# Nanobody recognition of an Lrp/AsnC family regulator

The target was an Lrp/AsnC family transcriptional regulator from a Chloroflexota bacterium.

Target sequence: MTSRSYVLLDVAQDKSQQAAETLRGEAGVVGADLVDGPPDVVVILEAPERMKLAQLITQAFQAVQSSVNRVYLLPVCREMTARPFSGAAERRRK

Starting nanobody, numbered sequentially like the target: QVQLQESGGGLVQPGGSLRLSCAASGRISSTSSMSWFRQAPGKEREFVATAFSSGRLRFYADSVQGRFTVSRDNAKNTVYLQMNSLKPEDTAVYYCAILPPPRSPDGRWYWGQGTQVTVSS

Structure prediction before any mutation:
Amino acid sequence: MTSRSYVLLDVAQDKSQQAAETLRGEAGVVGADLVDGPPDVVVILEAPERMKLAQLITQAFQAVQSSVNRVYLLPVCREMTARPFSGAAERRRK
Amino acid sequence: QVQLQESGGGLVQPGGSLRLSCAASGRISSTSSMSWFRQAPGKEREFVATAFSSGRLRFYADSVQGRFTVSRDNAKNTVYLQMNSLKPEDTAVYYCAILPPPRSPDGRWYWGQGTQVTVSS
């Protein structure tokens, strides 16, 4: 089962492109894209399981920590493989 | 080598607060992150929070967001976890962990021995 996290970053003064480029090179990062306004960068990370995901998120943010002002971690719904109803109807938050 | 020592665990009533501390000794990279994990009986160890060395950058599991605050004192190589509004489901052994920044993605966590937190209803 793959664990996935969506992370939103507020990035310091004009460092968004550099941060996104650095993040794209980190293990587990499947995407890092600039967006207009706060937040400045959207990052998608994946790992085979939750402990490895925590490791990869931590390593990626170590690489950009001097440029990042805030991090917002989005709760990840269960992976949707072939059951759109269960994913859409599931209310497992907090 | 890094050695980690947790303290501050104990028994507390629901709604109560505890503050955990973890002091690190040995060689620690100036860019190492310091993290908290927990393991409840019969469950897998799970991530709780990370304090990065850059100061205010902090990262939390969804289940503790808004209730727990991680902080660190870089001069003392110490990480803290302020746990407020504690619930029985927060009962676990809490572990301090360090992930040194490797030049490669195969870095490994260094673990403390853990401190027990019990929230009795």

All structures and binding effects described here were computed, and only experiments could confirm them.

## Round 1: Ser53Thr/Trp109Tyr

In the nanobody, Ser53 of CDR2 hydrogen-bonded to target Gln65 through both backbone and side chain, while Trp109 of CDR3 lay against target Gln55 and Thr58. Replacing them left predicted binding about the same, and the starting design remained the running best. Thr53 kept only the backbone bond and Tyr109 only the Gln55 contact. New packing between binder Phe59 and target Phe61 may have compensated.

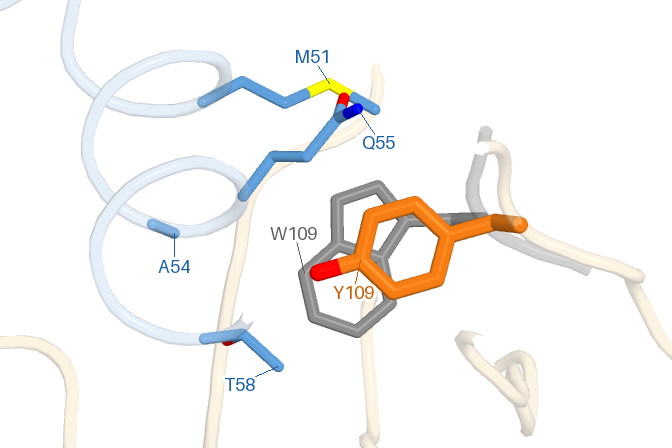
Trp109Tyr beside target Gln55 and Thr58, with the old side chain gray, the new one orange and target residues blue. Only one of the repeated predictions is pictured each time, with dashes for its possible hydrogen bonds; the description keeps to bonds found in a majority of the models.

## Round 2: Leu99Asp/Pro105Glu

Within CDR3, Leu99 rested on target Gln55, Thr58 and Gln59, and Pro105 on Ala27; their backbones bonded to target Gln62 and Gln55, respectively. The changes were predicted to weaken binding and were dropped. No reliable arrangement of the complex emerged, though burying carboxylates in place of hydrocarbon probably carried a desolvation cost.

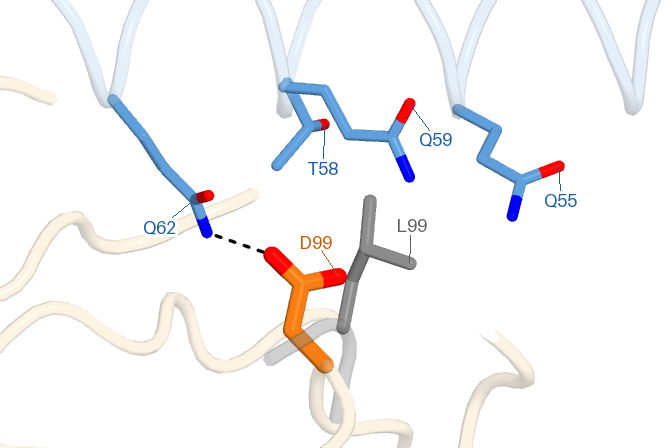
Leu99Asp with target Gln55, Thr58, Gln59 and Gln62.

## Round 3: Thr31Ser

The backbone of Thr31, in CDR1, bonded to target Gln65. Removing its methyl group made little difference to predicted binding, so threonine stayed. The Ser31 backbone bonded to target Gln62 instead, and binder Arg56 gained a hydrogen bond to target Asn69. The methyl appeared dispensable.

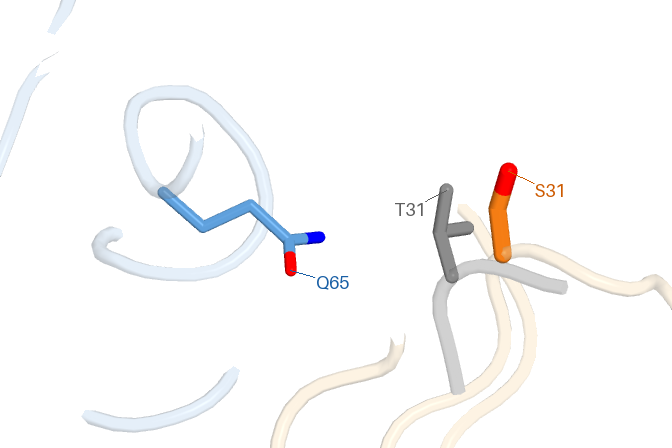
Thr31Ser near target Gln65.

## Round 4: Pro102Ser

Pro102 in CDR3 leaned against Gln59 on a target helix. Serine was predicted to strengthen binding, and this design became the running best. Ser102 formed a backbone hydrogen bond to Gln59, while neighbouring binder Arg103 settled against target Glu26. Replacing proline frees a backbone amide and relaxes the chain, which may have let the loop fit better.

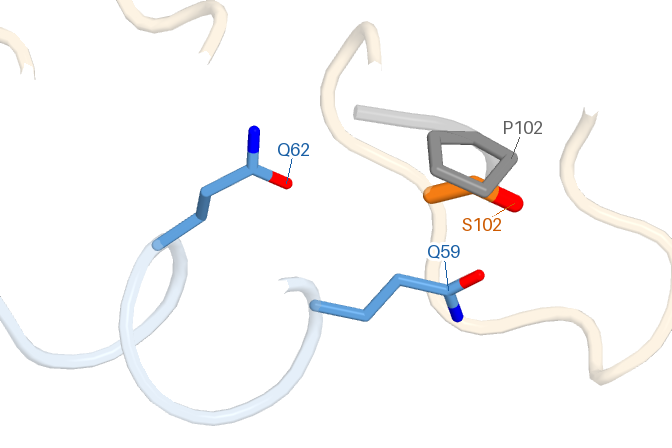
Pro102Ser beside target Gln59 and Gln62.

## Round 5: Arg56Tyr/Pro101Arg

Arg56 in CDR2 only grazed target Asn69, as Pro101 in CDR3 did target Gln62. Predicted binding weakened, and neither change was kept. Tyr56 touched target Val68 and Asn69 and bonded to the Val68 backbone, while Arg101 remained peripheral. However, the nanobody shifted, separating its Phe59 from target Leu73 and its Leu99 from target Thr58. Those losses may have outweighed the local gains.

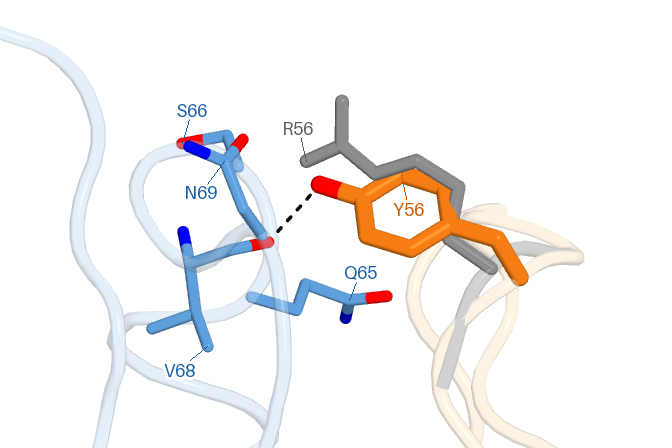
Arg56Tyr near target Val68 and Asn69.

## Round 6: Leu99Ile/Gly107Arg

Binder Leu99 covered target Gln55, Thr58 and Gln59, and Gly107, also in CDR3, made a backbone bond to Gln55. The pair was predicted to leave binding essentially unchanged and was not adopted. Ile99 preserved leucine's contacts, as befits a similar hydrophobe, but Arg107 found no lasting partner. Loop bonds were traded, perhaps evenly: binder Ser102 and Ser104 released target Gln59, binder Pro100 engaged it, and Ser102 turned to target Glu26.

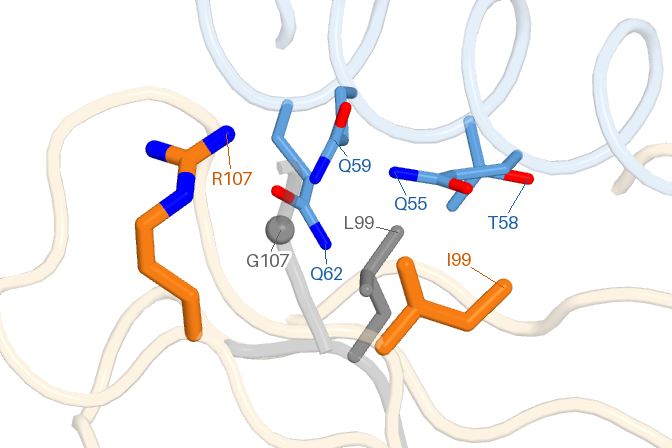
Leu99Ile/Gly107Arg with target Gln55, Thr58, Gln59 and Gln62.

## Round 7: Ser102Tyr

Binder Ser102 held target Gln59 through its backbone. Tyrosine was predicted to weaken binding, so serine remained. Tyr102 made no persistent contact, the nanobody shifted, and its Pro105 lost contacts with target Ala27 and Lys52. The ring was probably too bulky for this loop arrangement.

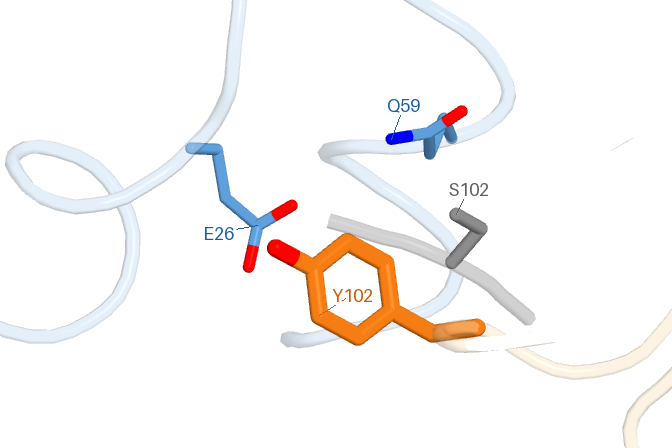
Ser102Tyr with target Glu26 and Gln59.

## Round 8: Ser53Thr

Binder Ser53, bonded to target Gln65 by backbone and hydroxyl, was now changed alone. Predicted binding hardly moved, and the running best stood. Thr53 again retained only the backbone bond, suggesting that the side-chain bond contributed little.

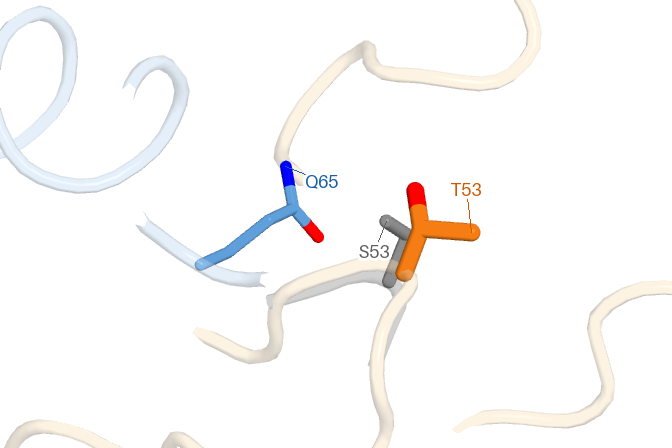
Ser53Thr beside target Gln65.

## Round 9: Arg56Trp

Binder Arg56 had only glancing contact with target Asn69. Tryptophan was predicted to weaken binding greatly and was discarded. The complex could not be modelled with confidence, so contacts offered no explanation. Together with the tyrosine round, the result hinted that this position suited a flexible, charged side chain better than an aromatic one.

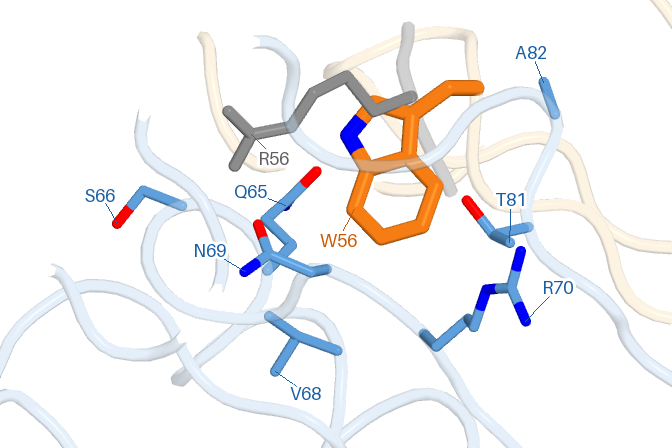
Arg56Trp with target Gln65, Ser66, Val68, Asn69 and Arg70.

## Round 10: Pro105Ala/Gly107Arg

Binder Pro105 sat against target Ala27 and made backbone bonds to target Lys52 and Gln55; binder Gly107 also bonded to Gln55. Changing both weakened predicted binding, leaving the running best in place. Ala105 had no stable contact, and although Arg107 formed a salt bridge with target Glu26, the nanobody shifted and its Ser102 and Arg103 lost their partners. Since Arg107 had been tolerated in round 6, losing proline's rigidity was the likelier cause, though it was never tested alone.

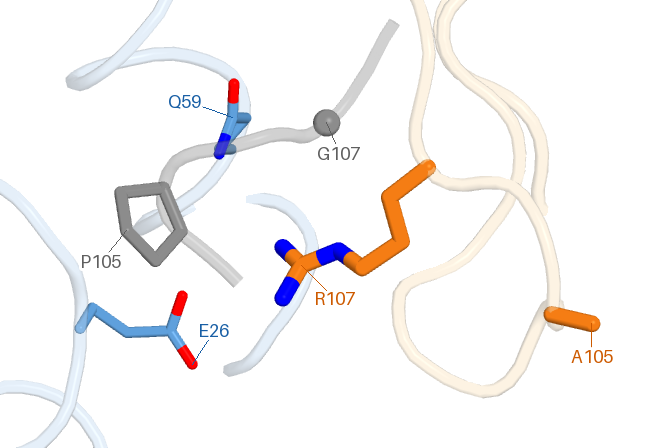
Pro105Ala/Gly107Arg near target Glu26 and Gln59, with the old binder superimposed on the new pose.

## Round 11: Ser102Thr

Binder Ser102, with its backbone bond to target Gln59, received an extra methyl group. Binding was predicted to stay similar, and serine was retained. Thr102 packed against Gln59 without that bond, and binder Leu57 lost touch with target Val68. A small residue free of proline's constraint thus seemed more important than the bond itself.

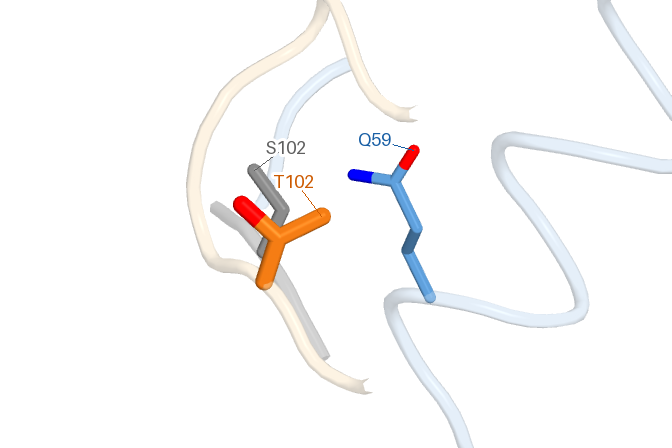
Ser102Thr beside target Gln59.

## Round 12: Thr31Gly/Gly107Ala

In the running best, Thr31 merely brushed target Gln62 and Gln65, while the Gly107 backbone bonded to target Gln55. Together the changes were predicted to strengthen binding, and both were carried forward. Gly31 and Ala107 kept their predecessors' contacts. Elsewhere, binder Arg56 bonded to the backbone of target Ser66, and binder Leu99 lost its packing on target Gln59. These contacts did not clearly explain the gain; altered loop conformations may have contributed.

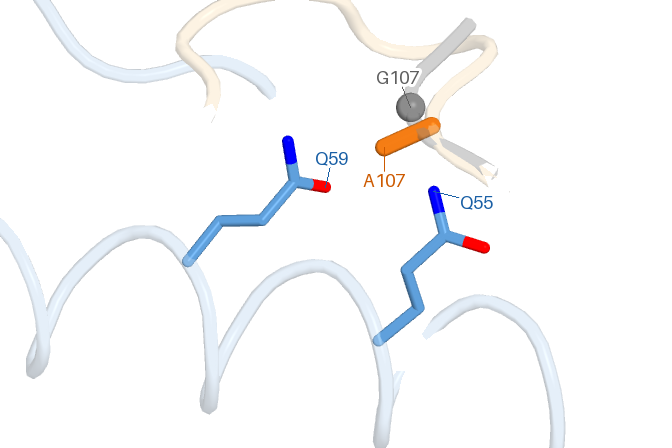
Gly107Ala with target Gln55 and Gln59.

## Round 13: Leu57Pro/Ser102Asn

Leu57 in CDR2 nestled among target Gln65, Val68, Arg70 and Val71, and binder Ser102 bonded to target Gln59. Predicted binding weakened sharply, and the pair was rejected. Asn102 kept the backbone bond and Pro57 lost only Arg70, little to account for so large an effect. Proline may have strained CDR2, but neither change was isolated.

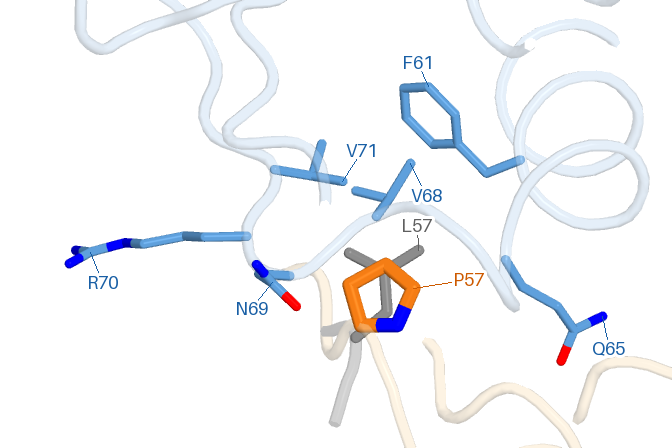
Leu57Pro among target Gln65, Val68, Arg70 and Val71.

## Round 14: Trp109Tyr

Binder Trp109 still lay across target Gln55 and Thr58. Tyrosine alone had no appreciable effect on predicted binding and was not kept. Its ring met Gln55 while it hydrogen-bonded to Thr58, apparently a fair exchange for the larger indole.

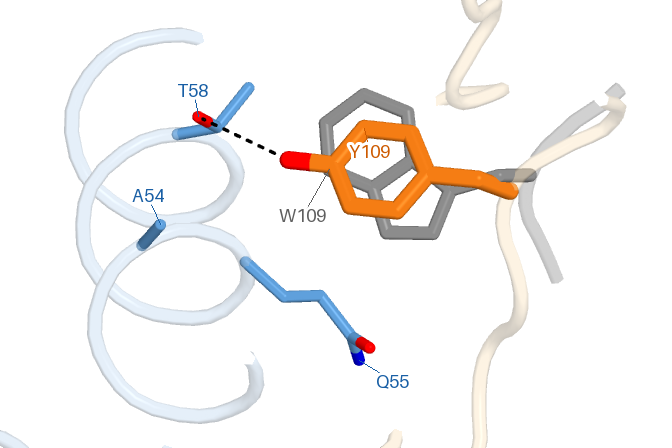
Trp109Tyr with target Ala54, Gln55 and Thr58.

## Round 15: Ser33Leu/Leu57Arg

Ser33 in CDR1 touched and hydrogen-bonded to target Gln62, while binder Leu57 occupied the patch around target Val68 and Val71. These changes were predicted to weaken binding severely and were dropped. The nanobody docked differently, with Leu33 on target Tyr72 and Arg57 against target Pro39, bonded to the backbone of target Asp36. Enlarging a small polar residue, charging a hydrophobic one, or both, probably spoiled the original fit.

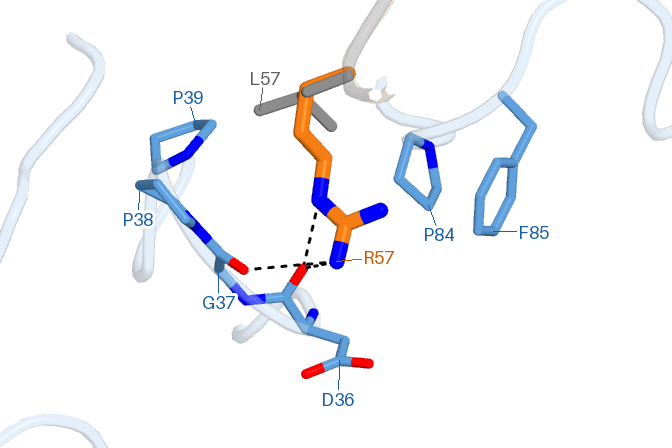
Leu57Arg near target Asp36 and Pro39, with the old binder superimposed on the new pose.

## Round 16: Leu57Met/Ser104Asp

Binder Leu57 contacted target Gln65, Val68, Arg70 and Val71, and Ser104 in CDR3 made a backbone bond to target Gln59. The pair was predicted to strengthen binding and joined the running best. Met57 exchanged Arg70 for target Phe61, and Asp104 preserved the backbone bond. Binder Phe52 and Leu99 gained packing on target Gln65 and Gln59, respectively, and binder Asp106 formed a salt bridge with target Lys52. Flexible methionine may have fitted the nonpolar patch better, or aspartate may have repositioned CDR3; their contributions could not be separated.

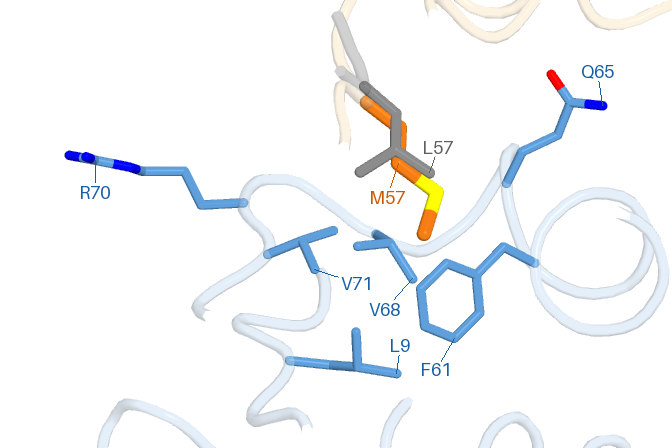
Leu57Met among target Phe61, Gln65, Val68 and Val71.

## The design with Thr31Gly/Leu57Met/Pro102Ser/Ser104Asp/Gly107Ala

Round 16 gave the best design overall. Its accumulated changes were predicted to strengthen binding greatly over the start, with moderate confidence in the modelled interface.

Final sequence: QVQLQESGGGLVQPGGSLRLSCAASGRISSGSSMSWFRQAPGKEREFVATAFSSGRMRFYADSVQGRFTVSRDNAKNTVYLQMNSLKPEDTAVYYCAILPPSRDPDARWYWGQGTQVTVSS

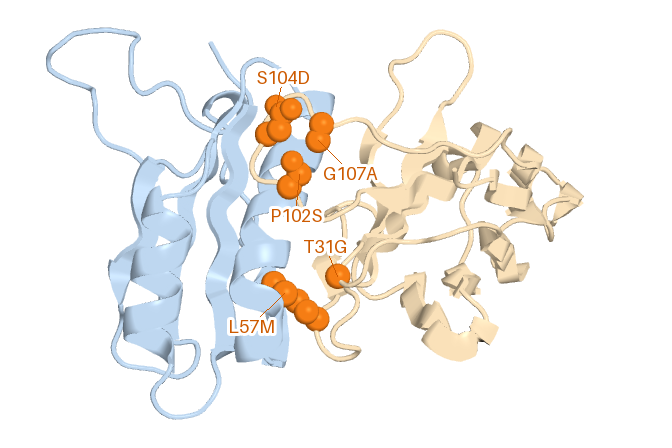
The final complex, with the target pale blue, the binder pale orange and side chains differing from the start as orange spheres.

## What this target wants from a binder

The predictions favored nonpolar cover along the target helix from Met51 to Gln65 and its neighbouring strands. Binder framework residues Phe37, Phe47 and Trp111 covered the Met51 and Ala54 end, while binder Phe52, Leu99 and Trp109 gathered around target Thr58. Binder Met57 and Phe59 met target Phe61 and Val71. Position 57 suited leucine or methionine, 99 a branched hydrophobe, and 109 tryptophan or tyrosine.

Polar recognition came largely from binder backbone bonds to target Gln55, Gln59, Gln62 and Gln65. Binder Ser33 added a hydrogen bond to Gln62, and binder Arg103 and Asp106 formed salt bridges with target Glu26 and Lys52. In the nanobody's loops, the predictions favored serine or threonine at 102, retaining Arg56 and probably Pro105, and the pairs Gly31 with Ala107 and Met57 with Asp104. They disfavored aromatic residues at 56 and 102. Less certainly, because these came in pairs, they also disfavored acids at 99 and 105, proline or arginine at 57, and leucine at 33.